# Mutating a minibinder against an NlpE-like protein

The binder covers a surface of an NlpE-like protein made mostly of β-strands, where aromatic and aliphatic side chains lie alongside polar and charged ones. All structures and outcomes described here come from computation, and none was measured in an experiment.

Target sequence: MSKLKIGSLLLFLFLGLNHGFSQTYKFKTTGLSVSVKEGKGKFGDWSELKPVSILVNLDTNKNRIVIYSEVIQLFEIIESLPVEESTTDLVYPFVCKDNNGEDCTLSFITRKKQDNRKQLYVKYEDRVFAYNIVNFE

Starting binder, 67 residues: DEIEALLKIAKKNLSAKQWKKIQKLYKELKKAGMSSKEIYRALLFAIFGAAMMDDDDAAAAKKKKKQ

Computed backbone of the complex, before any changes:
């Protein structure tokens, strides 16, 4: 066995032994609200929640999140920040660069006190997109 | 250190069955000689998948029982 095959063997064993997770995770959006930073650096009020149905794909092999909106939004995951856990929320923050090269943070959130509903926040320096999401597959 | 913090969160938020799977995965990754960074990443996504899919698996199981 070459040393190159040790990593591949571990990946095959990992996939063959693992039972409840995959290398991709898919969600569908149900709503979108947006907050925009005002002139003094404060984020303004959330826009009215707009019903939207958009596929979101997290590909762990490619370190990529894709939001399949009309104009496709592609995010390269640069870094996984520590999970933020509290009595109300479980937050998985990913530092990303979008397909225009702009820095942003994508955070997947479980709202524990709201029947474990899920959200995806896409936060830029001057704007935040808050998606309500559900599992798709 | 960061791995232990992540495992604490997993233990608190996953089912007992899912938690046992995460513990088994951690042992296997250490045995394989993976770096701490590689182990952290693998555990993070396993925990993410388990936590995010837990509601769907539980809901499906409940529907099956109610049928």
């Amino acid at each position: 066995m070459s040393k190159l095959k040790i990593g591949s063997l571990l990946l095959f064993l990992f996939l063959g032994l693992n039972h409840g997770f995959s290398q991709t995770y898919k969600f569908k959006t149900t709503g979108l609200s947006v907050s925009v930073k005002e002139g003094k650096g404060k984020f303004g009020d959330w826009s009215e929640l707009k019903p939207v149905s958009i596929l979101v794909n997290l590909d762990t092999n490619k370190n990529r999140i894709v939001i399949y909106s009309e104009v496709i939004q592609l995010f390269e995951i640069i870094e996984s920040l520590p999970v933020e856990e509290s009595t109300t929320d479980l937050v998985y923050p990913f530092v990303c660069k979008d397909n225009n090269g702009e820095d942003c943070t994508l955070s997947f959130i479980t709202r524990k006190k709201q029947d474990n509903r899920k959200q995806l926040y896409v936060k830029y320096e001057d704007r935040v997109f808050a998606y309500n999401i559900v599992n798709f597959e | 250190d960061e791995i232990e913090a992540l495992l604490k969160i997993a233990k608190k938020n996953l089912s007992a069955k899912q938690w046992k799977k995460i513990q088994k995965l951690y042992k296997e990754l250490k045995k394989a000689g993976m770096s701490s960074k590689e182990i952290y990443r693998a555990l993070l996504f396993a925990i993410f998948g388990a936590a995010m899919m837990d509601d769907d698996d539980a809901a499906a199981a409940k529907k099956k029982k109610k049928q």

At the start, the binder's helix 3 lays F45, F48 and M52 across a patch that includes target Y25, F27, Y92, F94 and F108. From helix 1, binder I9, K12 and N13 reach the area around target V83, E85 and L90. Each trial mutates the best design so far, called the reference, and is compared with it.

## E38N

Q: What happens when binder E38, in helix 3, becomes asparagine?

A: E38N ranks better and becomes the reference. Neither residue holds a steady contact with the target, although the backbone of binder M53 gains a hydrogen bond to target N135. The contacts at position 38 do not explain the gain.

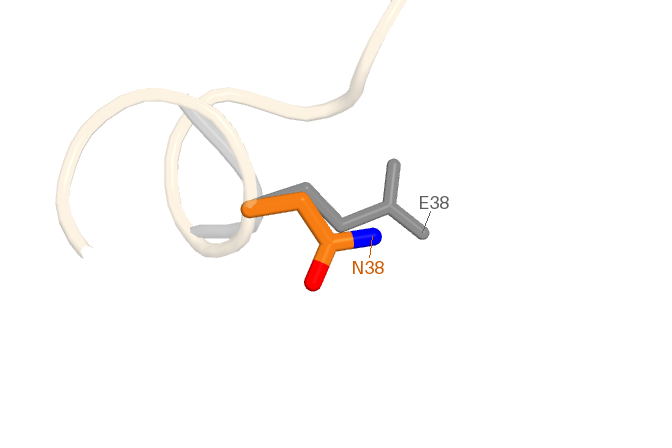
E38N, with the old side chain gray and the new one orange; target residues, blue in close-ups, are too distant to be drawn here. In every panel, a dashed line is a polar contact in that particular model; the text follows the consensus of the predictions, so the two can differ.

## K37R/R41Y

Q: How does the binder fare with K37R/R41Y in helix 3?

A: The pair is superior by the score and is kept. The binder takes a different pose, in which R37 makes the hydrogen bonds to target N63 and the T60 backbone that binder R41 made before; K37 had no lasting partner. Binder Y41 rests against target T60, S80 and F94. Adding ring packing while preserving the polar links may be the advantage.

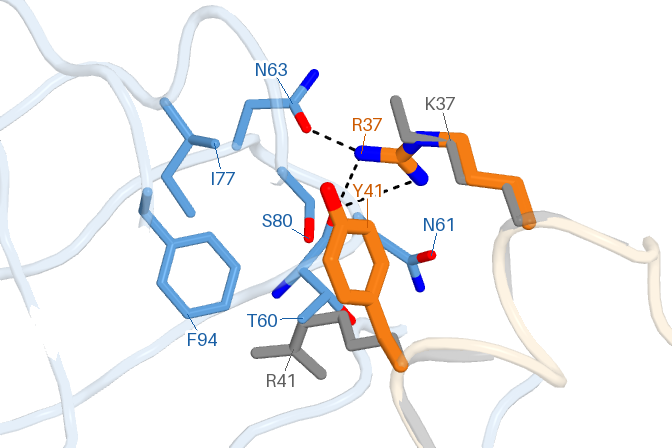
K37R/R41Y near target T60, N61, N63, I77, S80 and F94, with the old binder laid onto the new pose.

## E28L/N38L

Q: What comes of two leucines, E28L in helix 2 and N38L in helix 3?

A: E28L/N38L is expected to hurt greatly and is dropped. Binder L28 finds target H19, where E28 had no steady partner, while L38 loses the asparagine's faint touch on target N61. The pose shifts and binder R37 loses its hydrogen bonds, which may outweigh the contacts gained by binder I9 and F45.

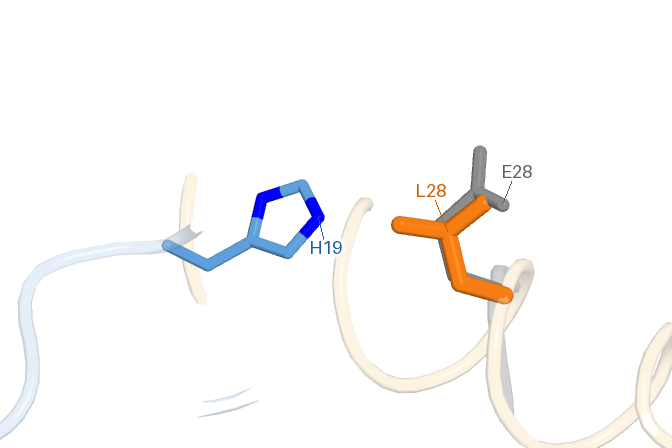
E28L beside target H19, with the old binder laid onto the new pose.

## N13D/F45L

Q: What is the effect of N13D in helix 1 together with F45L in helix 3?

A: This variant ranks far worse, so the reference stays. In the reference, binder N13 hydrogen-bonds to target E85 and K112, and binder F45 sits among target Y25, F27, L58, F94 and F108. The variant cannot be placed reliably. Aspartate might repel target E85, and leucine might underfill the aromatic patch, but their effects cannot be separated.

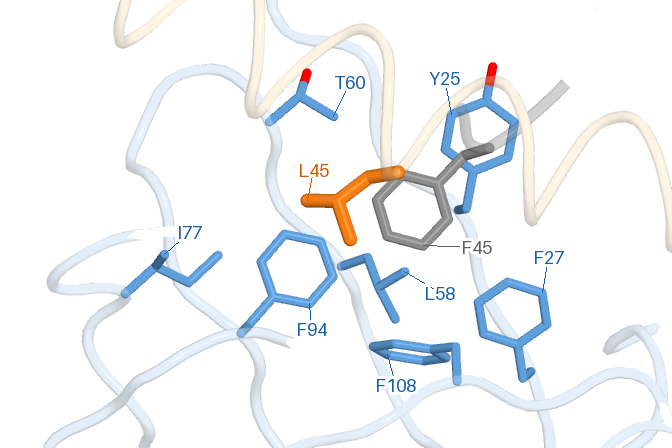
F45L with target Y25, F27, L58, T60, I77, F94 and F108.

## E28R/F45H

Q: How does E28R/F45H compare with the reference?

A: It is expected to be a much weaker binder and is set aside. In a different pose, binder R28 hydrogen-bonds to target H19. Binder H45 touches target T60 and bonds to target S80 and, through its backbone, Y25, but the phenylalanine's hydrophobic packing is gone. A polar ring probably suits this patch poorly, though E28R may contribute.

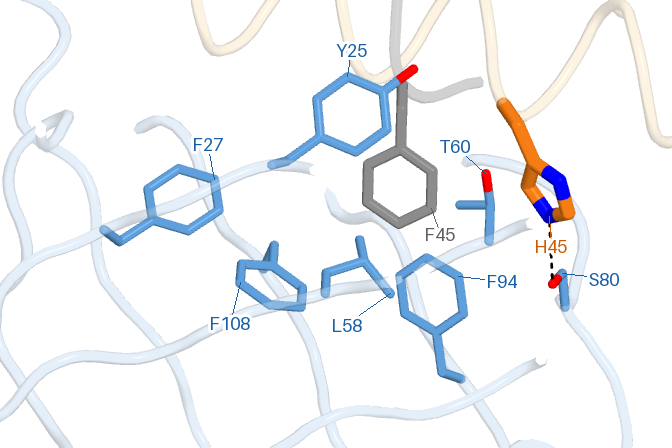
F45H with target Y25, F27, L58, T60, S80, F94 and F108.

## N38R/F48M

Q: What does N38R/F48M do in helix 3?

A: The result is inferior by the score and is not kept. Binder F48 lies against target F27, Y92, F108, I109, K118 and I133, with a backbone hydrogen bond to K118. In the changed pose, M48 meets target Y92, F94 and F108, and binder R38 holds no steady contact. Flexible methionine seems an incomplete substitute for the broad ring, although it is not tested alone.

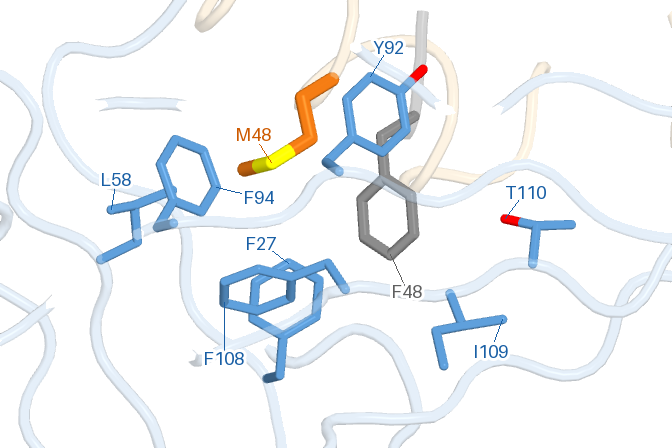
F48M with target F27, L58, Y92, F94, F108, I109 and T110.

## R37S

Q: What if binder R37 is shortened to serine?

A: R37S is expected to hurt, and arginine stays. Serine, presumably too short, makes neither hydrogen bond to target T60 or N63. As the pose shifts, binder Y41 also comes away from target T60 and F94, and new packing elsewhere apparently does not compensate.

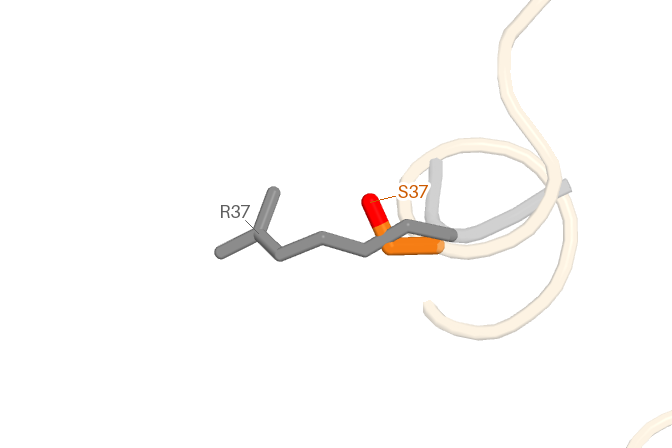
R37S, with the old binder laid onto the new pose and no target residue near enough to draw.

## D56E

Q: Does lengthening an acidic side chain in helix 3, D56E, matter?

A: D56E ranks worse and is discarded. The charge is the same, and neither residue engages the target steadily. The binder adopts a different pose, but the contacts offer no reason for the loss.

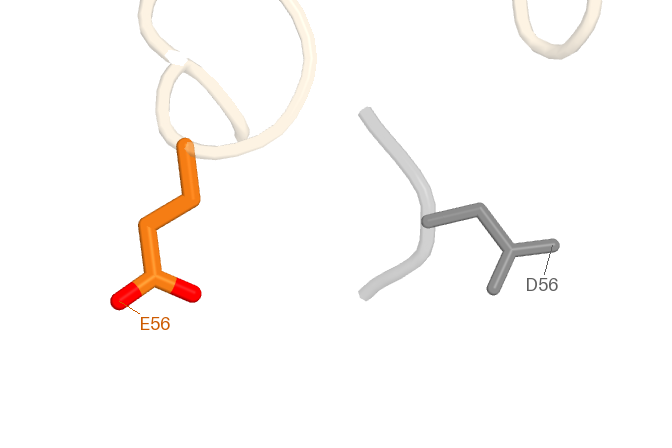
D56E, with the old binder laid onto the new pose and no target residue near enough to draw.

## G49Q

Q: What follows when G49Q adds a side chain to helix 3?

A: The variant is expected to be a stronger binder and becomes the reference. Glycine only grazes target N135, whereas glutamine lies against target Y25, F27 and N135 and hydrogen-bonds to N135 and the K26 backbone. The pose shifts, bringing binder Y41 onto target I77 but costing some contacts of binder N13 and R37. Glutamine plausibly fills unused space while its amide finds polar partners.

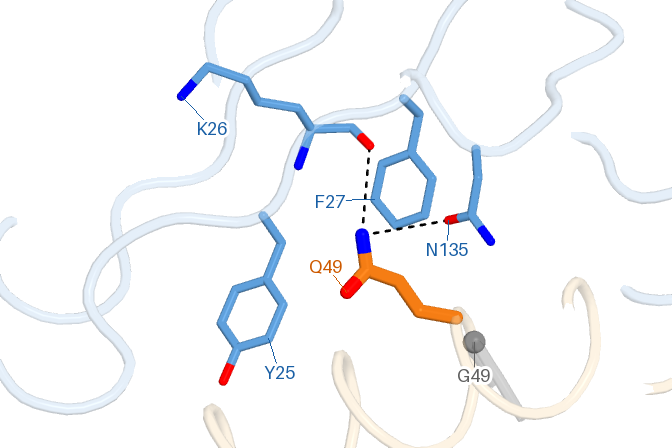
G49Q with target Y25, K26, F27 and N135.

## F48A/Q49H

Q: How do the neighbouring mutations F48A/Q49H turn out?

A: They are far inferior by the score, and neither is retained. No dependable pose emerges, so the new contacts are unknown. Alanine removes the ring that lay against target F27, Y92 and F108, and histidine replaces the amide that bonded to target K26 and N135. Either change could be responsible.

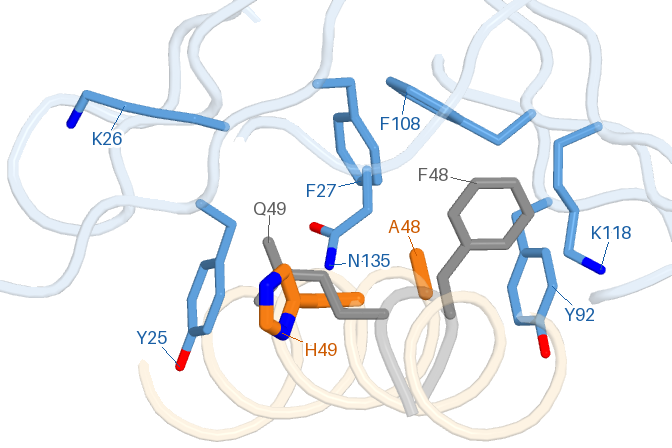
F48A/Q49H with target Y25, K26, F27, Y92, F108, K118 and N135.

## Q49D

Q: What does aspartate do in place of binder Q49?

A: Q49D is expected to hurt badly, so glutamine remains. Aspartate still touches target Y25 but loses the packing against target F27 and N135 and the glutamine's hydrogen bonds. Binder A42 also loses its backbone bond to target Y25. A shorter, charged side chain likely fits poorly beside these rings, and it cannot donate hydrogen bonds as an amide does.

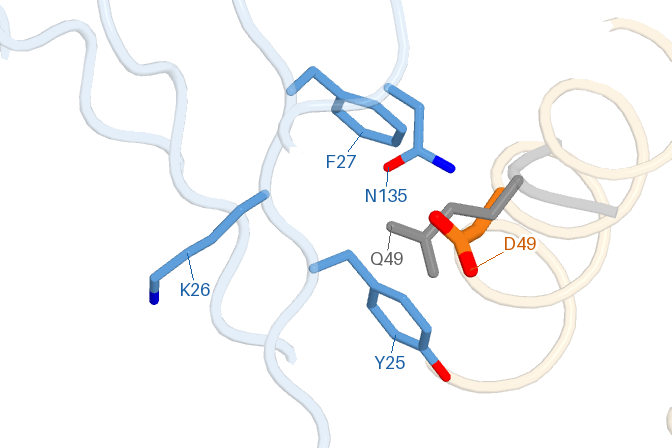
Q49D with target Y25, K26, F27 and N135.

## A42N/L44V

Q: Where does A42N/L44V, in helix 3, leave the design?

A: It ranks better, and both mutations are carried forward. Binder N42 keeps the backbone bond to target Y25, adds hydrogen bonds to target Y25 and T60, and rests against T60. Binder V44 meets target Y92 and F94 as leucine did, and binder Y40 gains contact with target S80. Either the added bonds or a subtly altered fit could account for the gain.

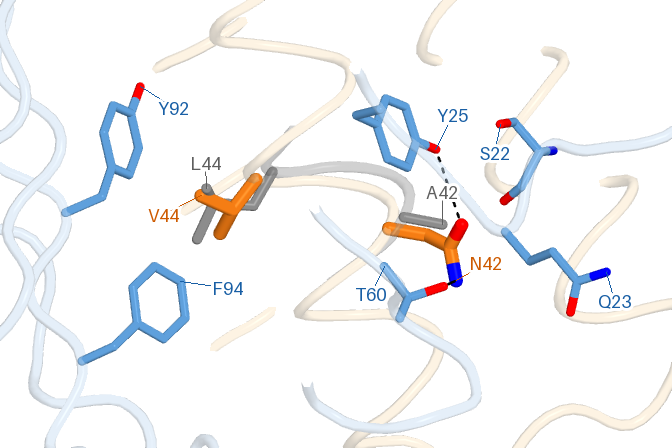
A42N/L44V with target S22, Q23, Y25, T60, Y92 and F94.

## L25F/F48E

Q: What happens with L25F in the binder's helix 2 and F48E in helix 3?

A: A far weaker binder is expected, and the reference is unchanged. Binder L25 only brushes target Y25, while binder F48 is extensively packed. The variant has no trustworthy placement. Putting a carboxylate into a largely hydrophobic site is a likely cause, though the bulkier binder F25 may also interfere.

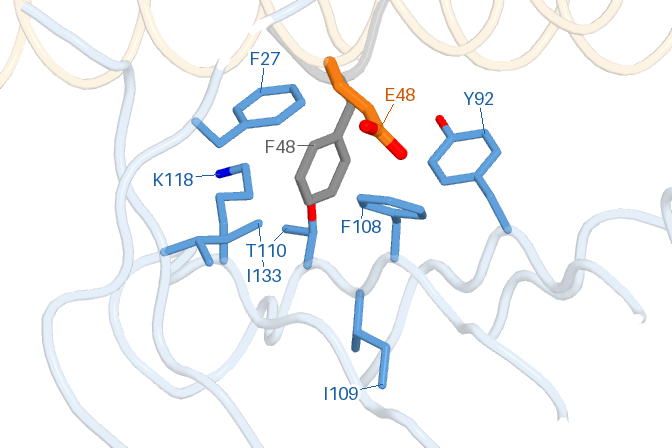
F48E laid onto the earlier design's pose, with target F27, Y92, F108, I109, T110, K118 and I133.

## Y41R

Q: What if Y41R restores the binder's original arginine?

A: The reversion ranks far worse, so tyrosine stays. Y41 lies against target T60, N63, I77 and F94, whereas arginine offers only a hydrogen bond to the target T60 backbone. The pose shifts and helix 1 rearranges its contacts. This single mutation suggests that the ring's packing matters in its own right.

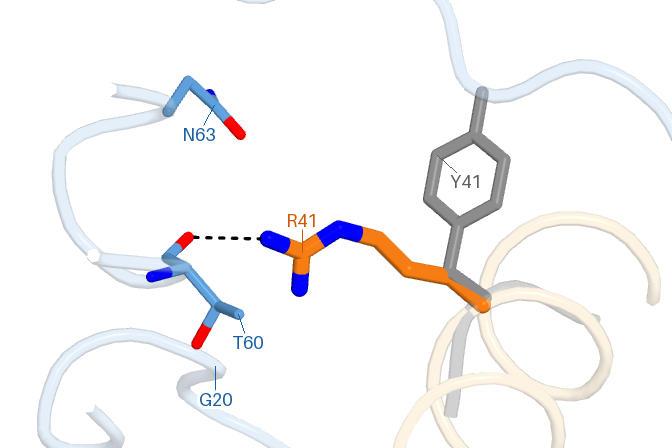
Y41R near target G20, T60 and N63, with the old binder laid onto the new pose.

## I9V/F48A

Q: How does the binder respond to two smaller side chains, I9V/F48A?

A: By the score it is greatly inferior, and the pair is dropped. In helix 1, V9 preserves the isoleucine's contacts with target V83 and L90. Binder A48 keeps target F27 but loses Y92, F108, I109, K118 and I133. This points toward the missing ring, without excluding a cost from I9V.

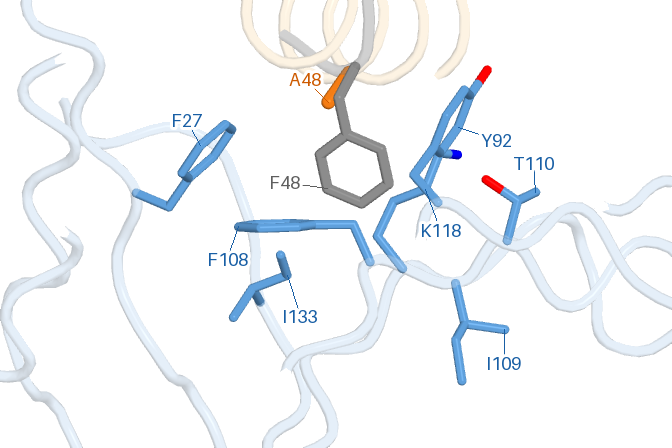
F48A with target F27, Y92, F108, I109, T110, K118 and I133.

## N42G

Q: What is the effect of removing a binder side chain with N42G?

A: N42G ranks about the same, and the reference keeps asparagine. Glycine retains the backbone hydrogen bond to target Y25 and gives up the side-chain contacts with target Y25 and T60. Those contacts therefore seem to add little overall, a caution against crediting them for the earlier gain from A42N/L44V.

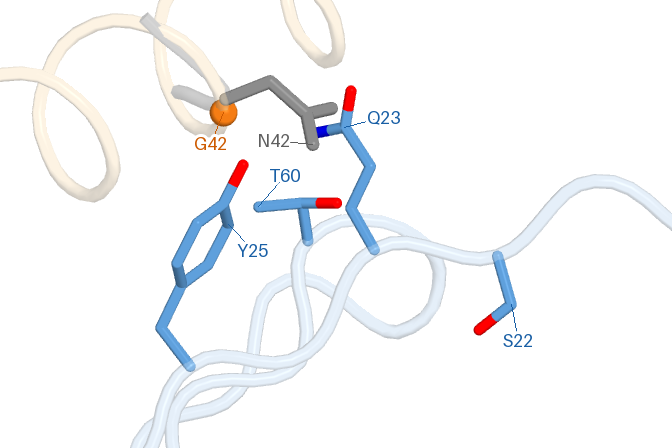
N42G with target S22, Q23, Y25 and T60.

## K12H/N38S

Q: What results from K12H in helix 1 with N38S in helix 3?

A: The pair is expected to hurt severely and is not adopted. Binder K12 forms a salt bridge with target E85, which the shorter, mostly neutral histidine scarcely reaches. Binder S38 loses light contact with target T60 and N61. Binder Y41 also parts from target T60, and binder N42 loses a hydrogen bond to target Y25. The broken salt bridge is a plausible cause, but N38S may share the blame.

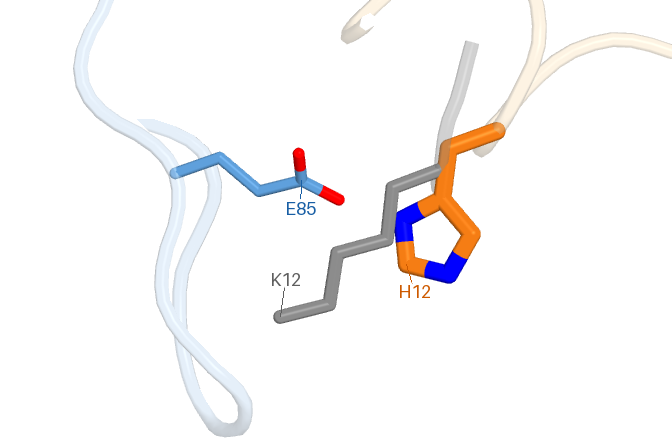
K12H beside target E85.

## The resulting design and what the target wants

The best design carries K37R/E38N/R41Y/A42N/L44V/G49Q. It ranks far better than the start, and its interface is predicted with confidence.

Final sequence: DEIEALLKIAKKNLSAKQWKKIQKLYKELKKAGMSSRNIYYNLVFAIFQAAMMDDDDAAAAKKKKKQ

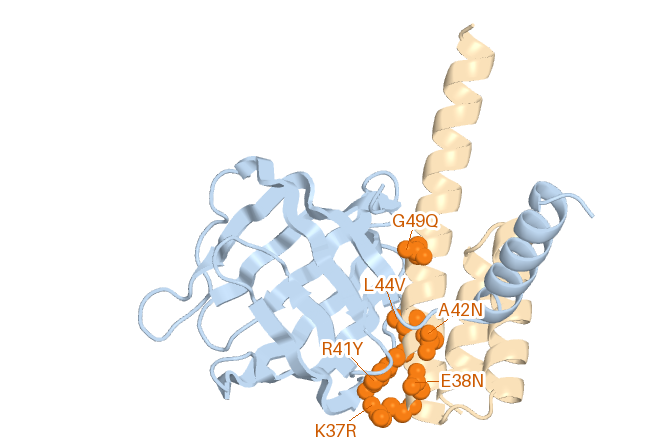
The final complex, with the target pale blue, the binder pale orange and side chains that differ from the start as orange spheres.

The predictions favor an aromatic face on the binder's helix 3: Y41 against target T60, I77 and F94, F45 against target Y25, L58 and F108, and F48 against target F27, Y92 and I133. The evidence is most direct for Y41, since F45 and F48 change only alongside other mutations. Binder V44 and M52 extend this hydrophobic face.

Around it, the predictions favor polar side chains with reach: glutamine at binder position 49 beside target F27 and N135, lysine at 12 opposite target E85, and arginine over serine at 37, although R37 has no steady contact in the final model. Binder D55 pairs with target K118 but is untested, and binder position 42 accepts asparagine or glycine.

The predictions argue against smaller or polar replacements for the binder's F45 and F48, arginine at 41, aspartate at 49 and, less certainly, giving up the salt bridge at 12. They also prefer the binder's N38 and D56 to glutamate at either position, for reasons the contacts do not reveal.